# An antibody against a rhodanese domain-containing protein, one change at a time

A single tryptophan stands in the strands of this target's binding site, a broad, flat aromatic surface that invites greasy partners. Not far off along the site lies a cluster of acidic residues, which invites positive charge instead. The target is a rhodanese domain-containing protein from Methylococcales, and the binder is an antibody Fv with a heavy and a light chain.

Target sequence: MGLFGNYFGAREGFVKTLYKSGEKKYEGHIKAGKQYGLWTGFYKSGQKKNEVHFENGKKIGLNTIWFENGQKSGEEIYKDDELDGSYTEWFEDGRVKCKAVFKEGVLVEKDGEFVG

Starting design, both chains: VH: QVQLTESGPGLVAPSQSLSITCTVSGFSLTKRAVHWVRQPPGKGLEWLVVISNEEYKSYNSALKSRLSISKDNSKSQVFLKMNSLQTDDTAMYYCARLSRDYYWGQGTTLTVSS VL: DIELTQSPATLSVTPGDSVSLSCRASQSVFFSLHWYQQKSHESPRLLIKYMFSLESGIPSRFSGSGSGTDFTLSINSVETEDFGMYFCQQPSIFQSTFGGGTKLEIK

The two are predicted to dock like this:
């Protein structure tokens, strides 16, 4: 269940969801009915798939996505539920696919070139 | 009080072009992106295009050849153009701010009929 | 591109019933899945952000759950004001995707 009780409804506490086979799928905390703090997703193998930070149901700070082989597939910086900072995507072999910079939710640089 | 308001021609003949204006208030187009989304009668929402604060533009790939978007920051207006209209382009057209707090316009109906 | 498939297309229920609406993504979107309600002659209304964060003013009978590719909007004890269209959305800065919608109608 969780440290503080059941997720369902407008509750506070730890939430954990499992794959049908029993492995941890994702977990995190709810405060006042909204996502709060670090939320982590997992592959069936137990490897991390995602890390997303929330405050009051809004994304904040560093959010990271991984391929199952452990390589990062994405990194995003959020401020108050909007992209604000570096944005990077990778291919499965670790090569950079795309880099961007956002300010206040809008793209201002892509692959080293100013946009607009 | 954030508001977005669409204005367009209402009725257009096939093969003609659509021009729709979104007028915004309560925020600056130099700070926020604006999206266009349409909805055929009785059907779902279809995202069309976005224009960012710095004029980055991204289009629905299936419609890209027929769409263009521009804006005038000083007039707080975003302009959507769609060429080569067909009857299946008949829809409600919305402009929207889809970030932080989400706001939708009331929509403007386009009917494409011969 | 990511495709979102909603099912069923139409769901006929009696007020008081509890229902679940499904949205499936063609590839994982993790928690990045929003739910909208649209009543007749109105603009879409955001209900839930990021799979299960209920927006301010939305009744607690609405809830969301999911698994990165399979998402559910649940309505516990449908009220007459709940009839209308429901859409899922995968938000994206570069391109956004909506599902085809589920019509919730009175039986």
């Amino acid at each position: 269940m969780g440290l503080f009780g059941n997720y369902f409804g407008a509750r506070e506490g730890f939430v954990k969801t499992l794959y049908k086979s029993g492995e941890k799928k994702y977990e995190g905390h709810i405060k006042a009915g909204k996502q709060y703090g670090l939320w982590t997703g997992f592959y069936k193998s137990g490897q991390k798939k995602n890390e997303v930070h929330f405050e009051n149901g809004k994304k904040i700070g560093l959010n990271t996505i991984w391929f199952e082989n452990g390589q990062k597939s994405g990194e995003e910086i959020y401020k108050d539920d909007e992209l604000d900072g570096s944005y990077t995507e990778w291919f499965e072999d670790g090569r950079v696919k795309c880099k961007a910079v956002f300010k206040e939710g809008v793209l201002v640089e892509k692959d080293g070139e100013f946009v607009g | 009080q954030v508001q977005l308001t669409e204005s367009g021609p209402g009725l257009v003949a096939p093969s003609q072009s659509l021009s729709i204006t979104c007028t915004v208030s309560g925020f600056s187009l130099t700070k926020r992106a604006v999206h266009w989304v349409r909805q055929p009668p009785g059907k779902g929402l279809e995202w069309l295009v976005v224009i960012s604060n710095e004029e980055y533009k991204s289009y629905n790939s299936a419609l890209k050849s027929r769409l263009s978007i521009s804006k005038d920051n000083s007039k707080s207006q975003v302009f959507l153009k769609m060429n080569s209209l067909q009857t299946d382009d008949t829809a409600m057209y919305y402009c929207a701010r889809l970030s932080r707090d989400y706001y939708w316009g009331q929509g403007t109906t386009l009917t494409v009929s011969s | 591109d990511i495709e979102l498939t909603q099912s069923p297309a139409t769901l006929s229920v009696t007020p008081g019933d509890s229902v679940s609406l499904s949205c499936r993504a063609s590839q994982s979107v993790f928690f990045s899945l929003h739910w909208y309600q649209q009543k007749s002659h109105e603009s879409p209304r955001l209900l839930i952000k990021y799979m299960f964060s209920l927006e301010s003013g939305i009744p607690s009978r609405f809830s969301g759950s999911g698994s990165g590719t399979d998402f559910t909007l649940s309505i516990n004890s449908v009220e007459t004001e709940d009839f209308g269209m429901y859409f899922c959305q995968q938000p994206s800065i570069f391109q956004s995707t909506f599902g085809g919608g589920t019509k919730l109608e009175i039986k």

Nothing described here has been made or tested in a laboratory: structures and binding outcomes alike are computed. Residues are numbered sequentially along each chain.

The tryptophan is the target's W39. In the starting model, light-chain F31 and F52 pack against it. The acidic cluster is the target's D80, D81 and E82, met by heavy-chain R32 and R100 and light-chain K49 through salt bridges. Heavy-chain Y56 and light-chain I93 and F94 cover apolar ground around the target's F102 and L107.

Each mutant is compared with the current lead, at first the starting design. A mutant replaces the lead only if it is predicted to bind better.

## Heavy-chain E54D

The E54D change, in CDR-H2, is predicted to be destabilizing for binding. The current lead stays. E54 only grazes the target's L107, and the model finds no reliable placement for D54. Aspartate keeps the negative charge on a shorter side chain, so reach may matter, but so slight a contact does not really explain the loss.

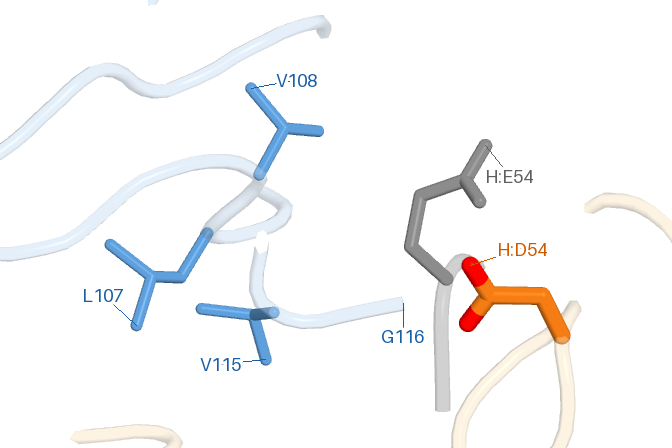
Close-up of heavy-chain E54D with the target's L107, V108, V115 and G116; the old side chain is gray, the new one orange and the target's residues blue. Dashes in these pictures mark polar contacts in a single prediction; only those that persist from model to model count as bonds in the text.

## Heavy-chain K31G

Computed against the current lead, K31G in CDR-H1 comes out flat for binding, so it is not carried forward. K31 lightly touches the target's E104 and V106; G31 keeps only a faint contact with V106, and the pose shifts. The likely reason is that a lysine with so little contact gives up little when its side chain is removed.

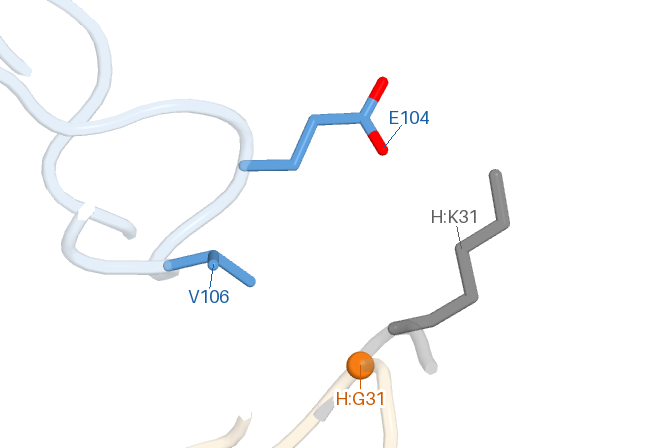
Close-up of heavy-chain K31G with the target's E104 and V106.

## Heavy-chain K31G with light-chain I93V

Following K31G together with I93V, a CDR-L3 change, the predicted affinity of the binder for the target increases. This mutant becomes the current lead.

I93 packs on the target's F102, whereas V93 packs on L83, Y87 and F102. G31 has no lasting contact. The pose shifts: heavy-chain S99 gains an H-bond to E82, while heavy-chain R32 loses its salt bridge with that same residue. Since K31G alone is flat, the gain probably depends on I93V, whose slimmer side chain may fit more closely. I93V is not tried alone, however.

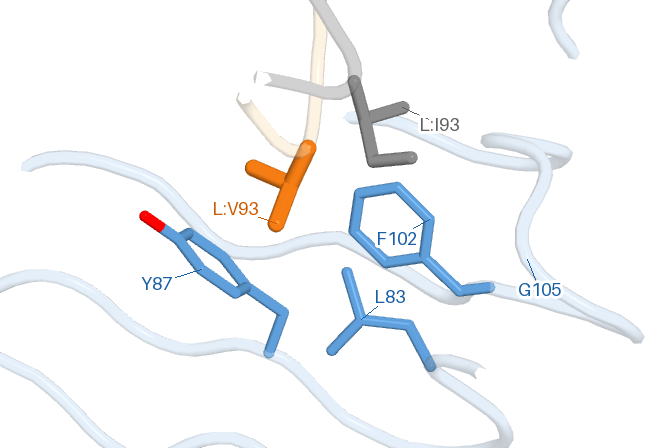
Close-up of light-chain I93V with the target's L83, Y87, F102 and G105.

## Heavy-chain E54R with S99Y

The mutant carrying E54R in CDR-H2 and S99Y in CDR-H3 is predicted to bind the target much more weakly than the current lead, which stays. E54 sits near the target's E104, a like charge, so arginine looks reasonable on paper. S99 H-bonds to the target's E82. Neither replacement is placed with confidence. Tyrosine's bulk where a small serine sat may be part of the trouble, but the pair cannot be separated.

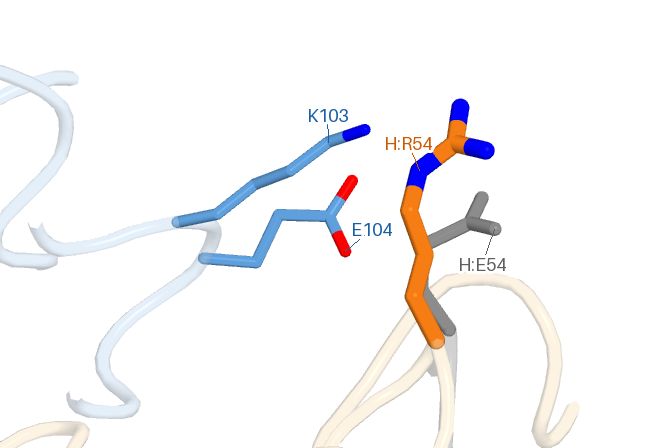
Close-up of heavy-chain E54R, laid onto the earlier design's pose, with the target's K103 and E104.

## Heavy-chain Y56G

Y56G, in CDR-H2, leaves the binder's predicted hold on the target far looser than the current lead's. The lead is unchanged. Y56 packs its ring on the target's V106 and V108; G56 has no side chain to do so, and its modelled position is uncertain. Losing that apolar cover is the probable cause.

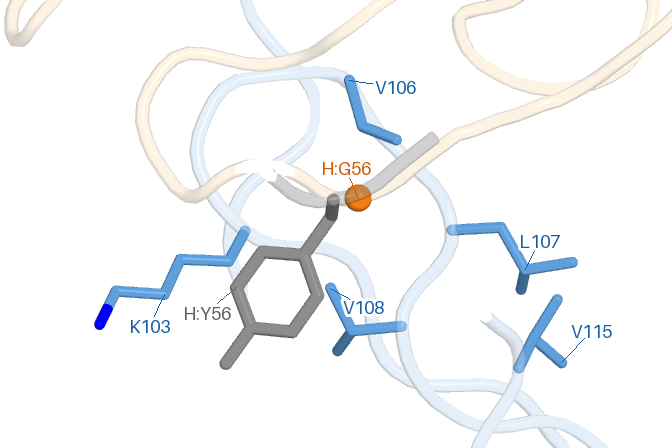
Close-up of heavy-chain Y56G, laid onto the earlier design's pose, with the target's K103, V106, L107, V108 and V115.

## Light-chain F52M with F94N

In terms of predicted binding, F52M in CDR-L2 combined with F94N in CDR-L3 is a large step backward from the current lead, which remains in place. F52 packs on the target's Y26, Q35 and W39, and F94 on Y87, F102 and L107. The model is unsure where either new side chain goes. Asparagine's polar group suits an apolar patch poorly, which may contribute, though the trial does not divide the loss between the two changes.

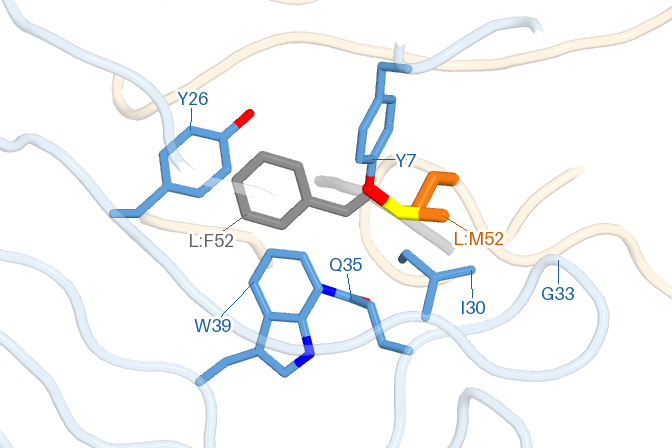
Close-up of light-chain F52M with the target's Y7, Y26, I30, G33, Q35 and W39.

## Light-chain V93W

The V93W change, in CDR-L3, is predicted to be strongly destabilizing for binding, and the current lead holds. V93 packs on the target's L83, Y87 and F102. W93 is just as apolar but far larger, and the model gives it no dependable position. Size is the likely problem: the space that takes valine may not take tryptophan.

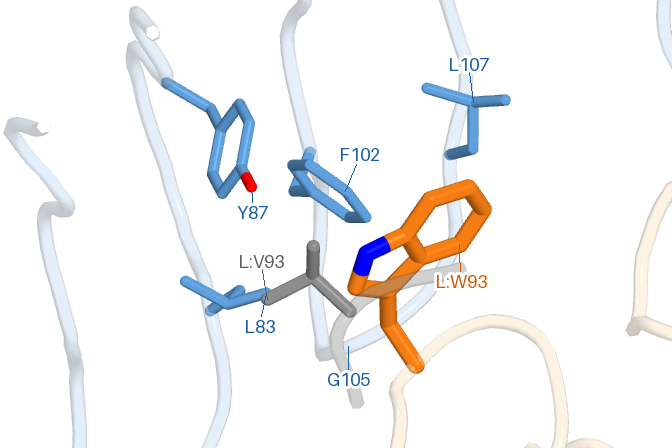
Close-up of light-chain V93W with the target's L83, Y87, F102, G105 and L107.

## Heavy-chain S58D

Computed against the current lead, S58D in CDR-H2 comes out negative for binding, and the lead stays. S58 just brushes the target's V106, and D58 has no trustworthy placement. A negative charge gains nothing from an apolar valine, which may be why aspartate does not suit this spot.

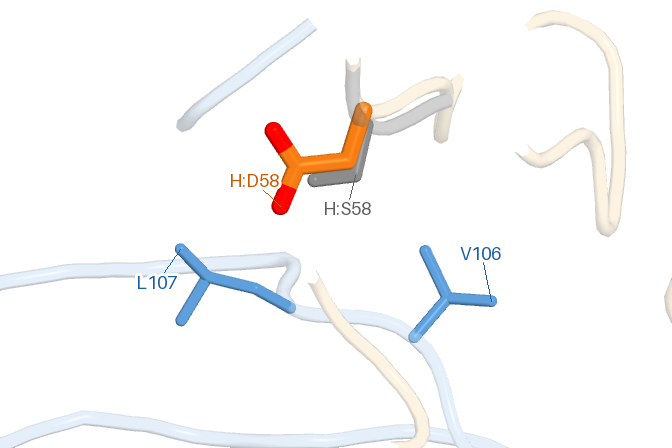
Close-up of heavy-chain S58D, laid onto the earlier design's pose, with the target's V106 and L107.

## Heavy-chain N53T with light-chain Y50F

Following N53T in CDR-H2 and Y50F in CDR-L2, the predicted affinity of the binder for the target decreases sharply. The lead does not change. N53 H-bonds to the target's E104. Y50 packs on F54, K59 and D81, and also H-bonds to D81. Both new residues are poorly resolved in the model. Phenylalanine keeps the ring but lacks the hydroxyl, so the lost H-bond to D81 may matter; the share owed to N53T is unknown.

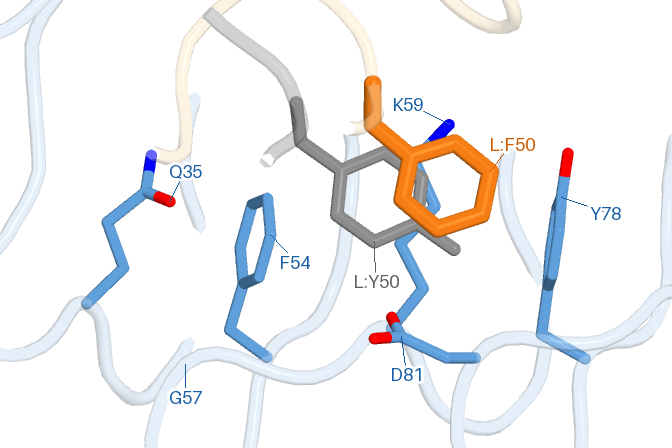
Close-up of light-chain Y50F with the target's Q35, F54, G57, K59, Y78 and D81.

## Heavy-chain A33M with light-chain F94V

The mutant with A33M in CDR-H1 and F94V in CDR-L3 is predicted to bind the target much more weakly than the current lead, which is kept. A33 makes slight contact with the target's V106, while F94 packs on Y87, F102 and L107. Neither new side chain settles convincingly. Valine is apolar but smaller than phenylalanine and has no ring, so it may cover less of the patch. The effect of A33M is not isolated.

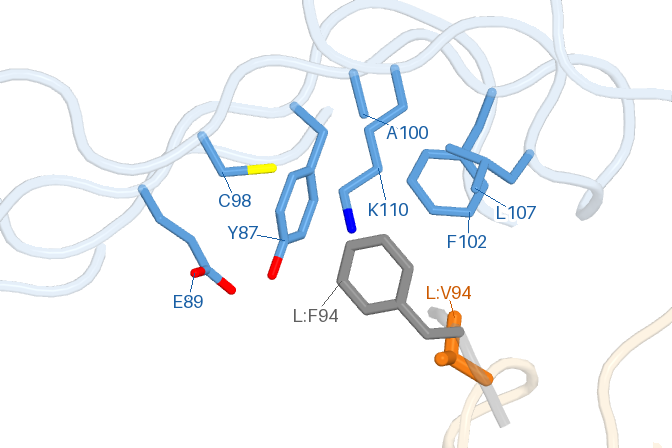
Close-up of light-chain F94V with the target's Y87, E89, C98, A100, F102, L107 and K110.

## Light-chain F30I

F30I, in CDR-L1, leaves the binder's predicted hold on the target far looser than the current lead's, so the lead stands. F30 packs on the target's I65, and I30 cannot be placed with confidence. Isoleucine is still greasy, which suggests that the aromatic ring itself counts here. Even so, the loss is larger than that one contact would suggest.

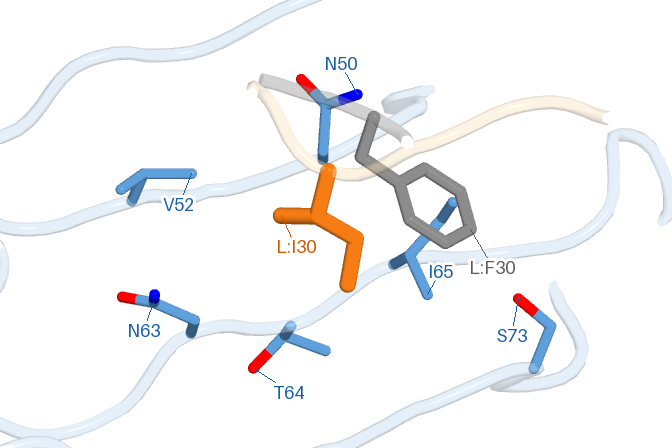
Close-up of light-chain F30I with the target's N50, V52, N63, T64, I65 and S73.

## Heavy-chain V50F with light-chain Y50S

In terms of predicted binding, V50F in CDR-H2 together with Y50S in CDR-L2 is a large step backward from the current lead, which stays. Heavy-chain V50 packs on the target's V106. Light-chain Y50 packs on F54, K59 and D81 and H-bonds to D81. The model commits to neither replacement. Serine has no ring to pack with, a plausible part of the loss, but V50F may share the blame.

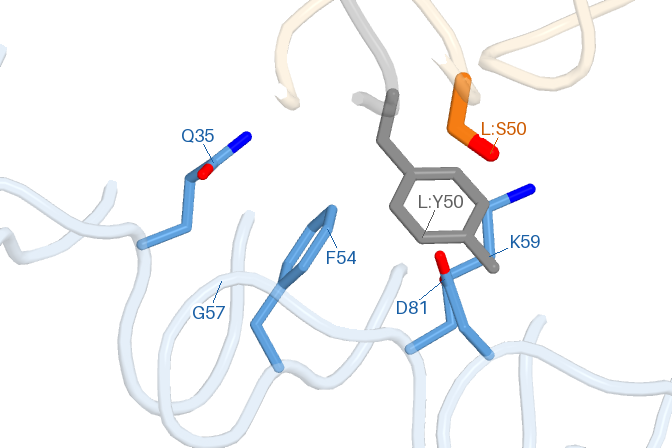
Close-up of light-chain Y50S with the target's Q35, F54, G57, K59 and D81.

## Heavy-chain S58N

The S58N change, in CDR-H2, is predicted to be stabilizing for binding, and this mutant becomes the current lead. Where S58 just brushes the target's V106, N58 packs on V106 and L107, and its side chain H-bonds to the backbone of L107. Asparagine is polar without being charged, so it can plausibly make that H-bond without aspartate's burden.

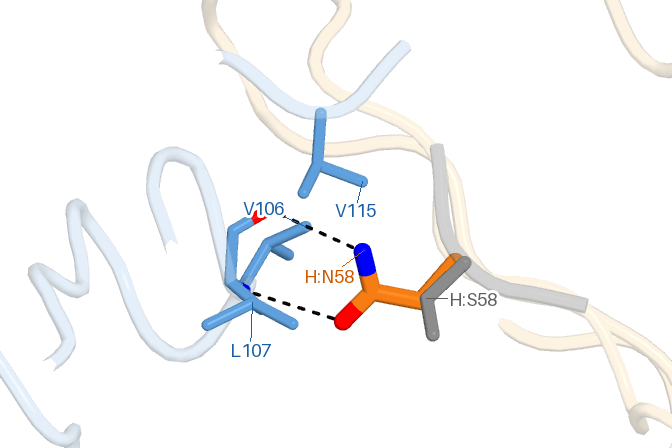
Close-up of heavy-chain S58N with the target's V106, L107 and V115.

## Light-chain F52L

Computed against the current lead, F52L in CDR-L2 comes out positive for binding and is carried forward. L52 packs on the same target residues as F52: Y26, Q35 and W39. Elsewhere, heavy-chain Y56 loses its packing on V106. The contacts do not explain the gain; they show only that leucine can hold this apolar spot without a ring.

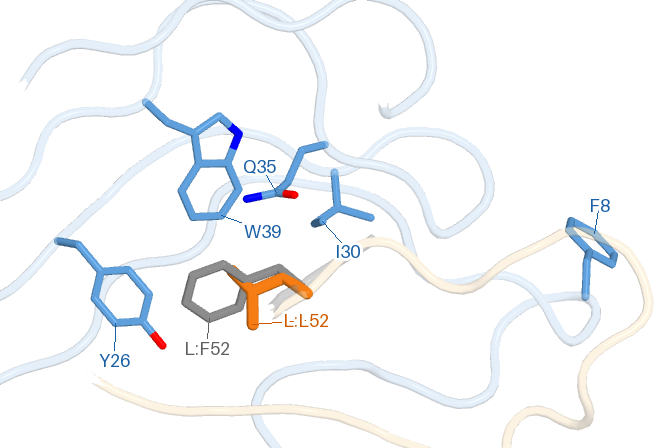
Close-up of light-chain F52L with the target's F8, Y26, I30, Q35 and W39.

## Heavy-chain S52V with R100K

Following S52V in CDR-H2 and R100K in CDR-H3, the predicted affinity of the binder for the target decreases sharply, and the current lead stays. R100 forms salt bridges with the target's D80 and E82, and its side chain H-bonds to the backbone of D80. K100 keeps the salt bridge with D80 but not the one with E82. V52 packs on L107 instead of V106, and heavy-chain N58 loses its H-bond to L107 in the shifted pose. Lysine carries the same charge but has fewer groups for H-bonding, which may explain part of the loss.

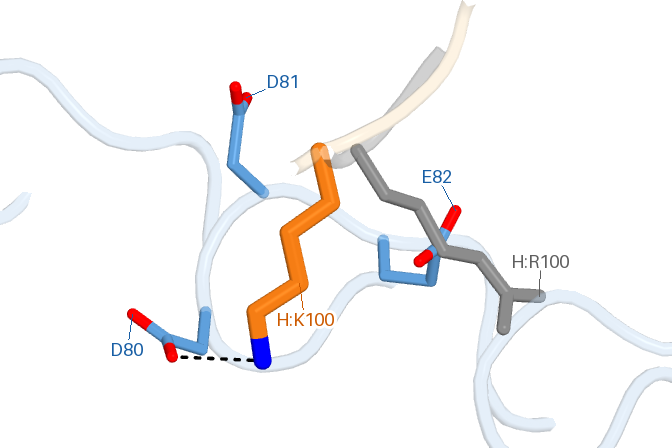
Close-up of heavy-chain R100K, the old binder laid onto the new pose, with the target's D80, D81 and E82.

## The final design

The best design overall carries heavy-chain K31G and S58N and light-chain I93V and F52L. It is predicted to bind far better than the starting design.

Final design, both chains: VH: QVQLTESGPGLVAPSQSLSITCTVSGFSLTGRAVHWVRQPPGKGLEWLVVISNEEYKNYNSALKSRLSISKDNSKSQVFLKMNSLQTDDTAMYYCARLSRDYYWGQGTTLTVSS VL: DIELTQSPATLSVTPGDSVSLSCRASQSVFFSLHWYQQKSHESPRLLIKYMLSLESGIPSRFSGSGSGTDFTLSINSVETEDFGMYFCQQPSVFQSTFGGGTKLEIK

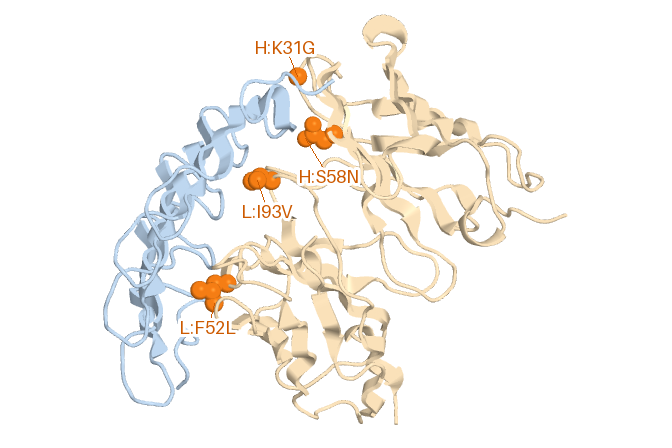
The whole final complex, with the target pale blue, the binder pale orange and the side chains that differ from the start shown as orange spheres.

## What this target wants from a binder

The predictions favor positive charge facing the target's D80, D81 and E82. Heavy-chain R100 is best left as arginine, although its lysine mutant also carried S52V. Heavy-chain R32 and light-chain K49 form salt bridges here too, but neither is tested.

Around the target's Y87, F102 and L107, the predictions favor a snug apolar fit. Light-chain position 93 prefers valine to tryptophan, and probably to isoleucine. F94 looks worth keeping, since asparagine and valine both coincide with large predicted losses, each alongside another change.

Over the target's V106 to V108 stretch, heavy-chain Y56 needs its side chain, and position 58 favors asparagine over serine or aspartate. Heavy-chain E54 is also safest unchanged, for reasons the contacts leave unclear.

On the light-chain side, F30 should stay aromatic rather than become isoleucine. Y50 seems to need both ring and hydroxyl, though both of its mutants carried a second change. Position 52, against W39, accepts leucine gladly; methionine remains unresolved because it came with F94N. Heavy-chain position 31 is permissive, with glycine costing nothing noticeable in the predictions.

What to avoid, then, is oversized side chains at light-chain position 93, negative charge at heavy-chain position 58, and trimming the aromatic residues that cover the apolar ground, with light-chain position 52 the exception.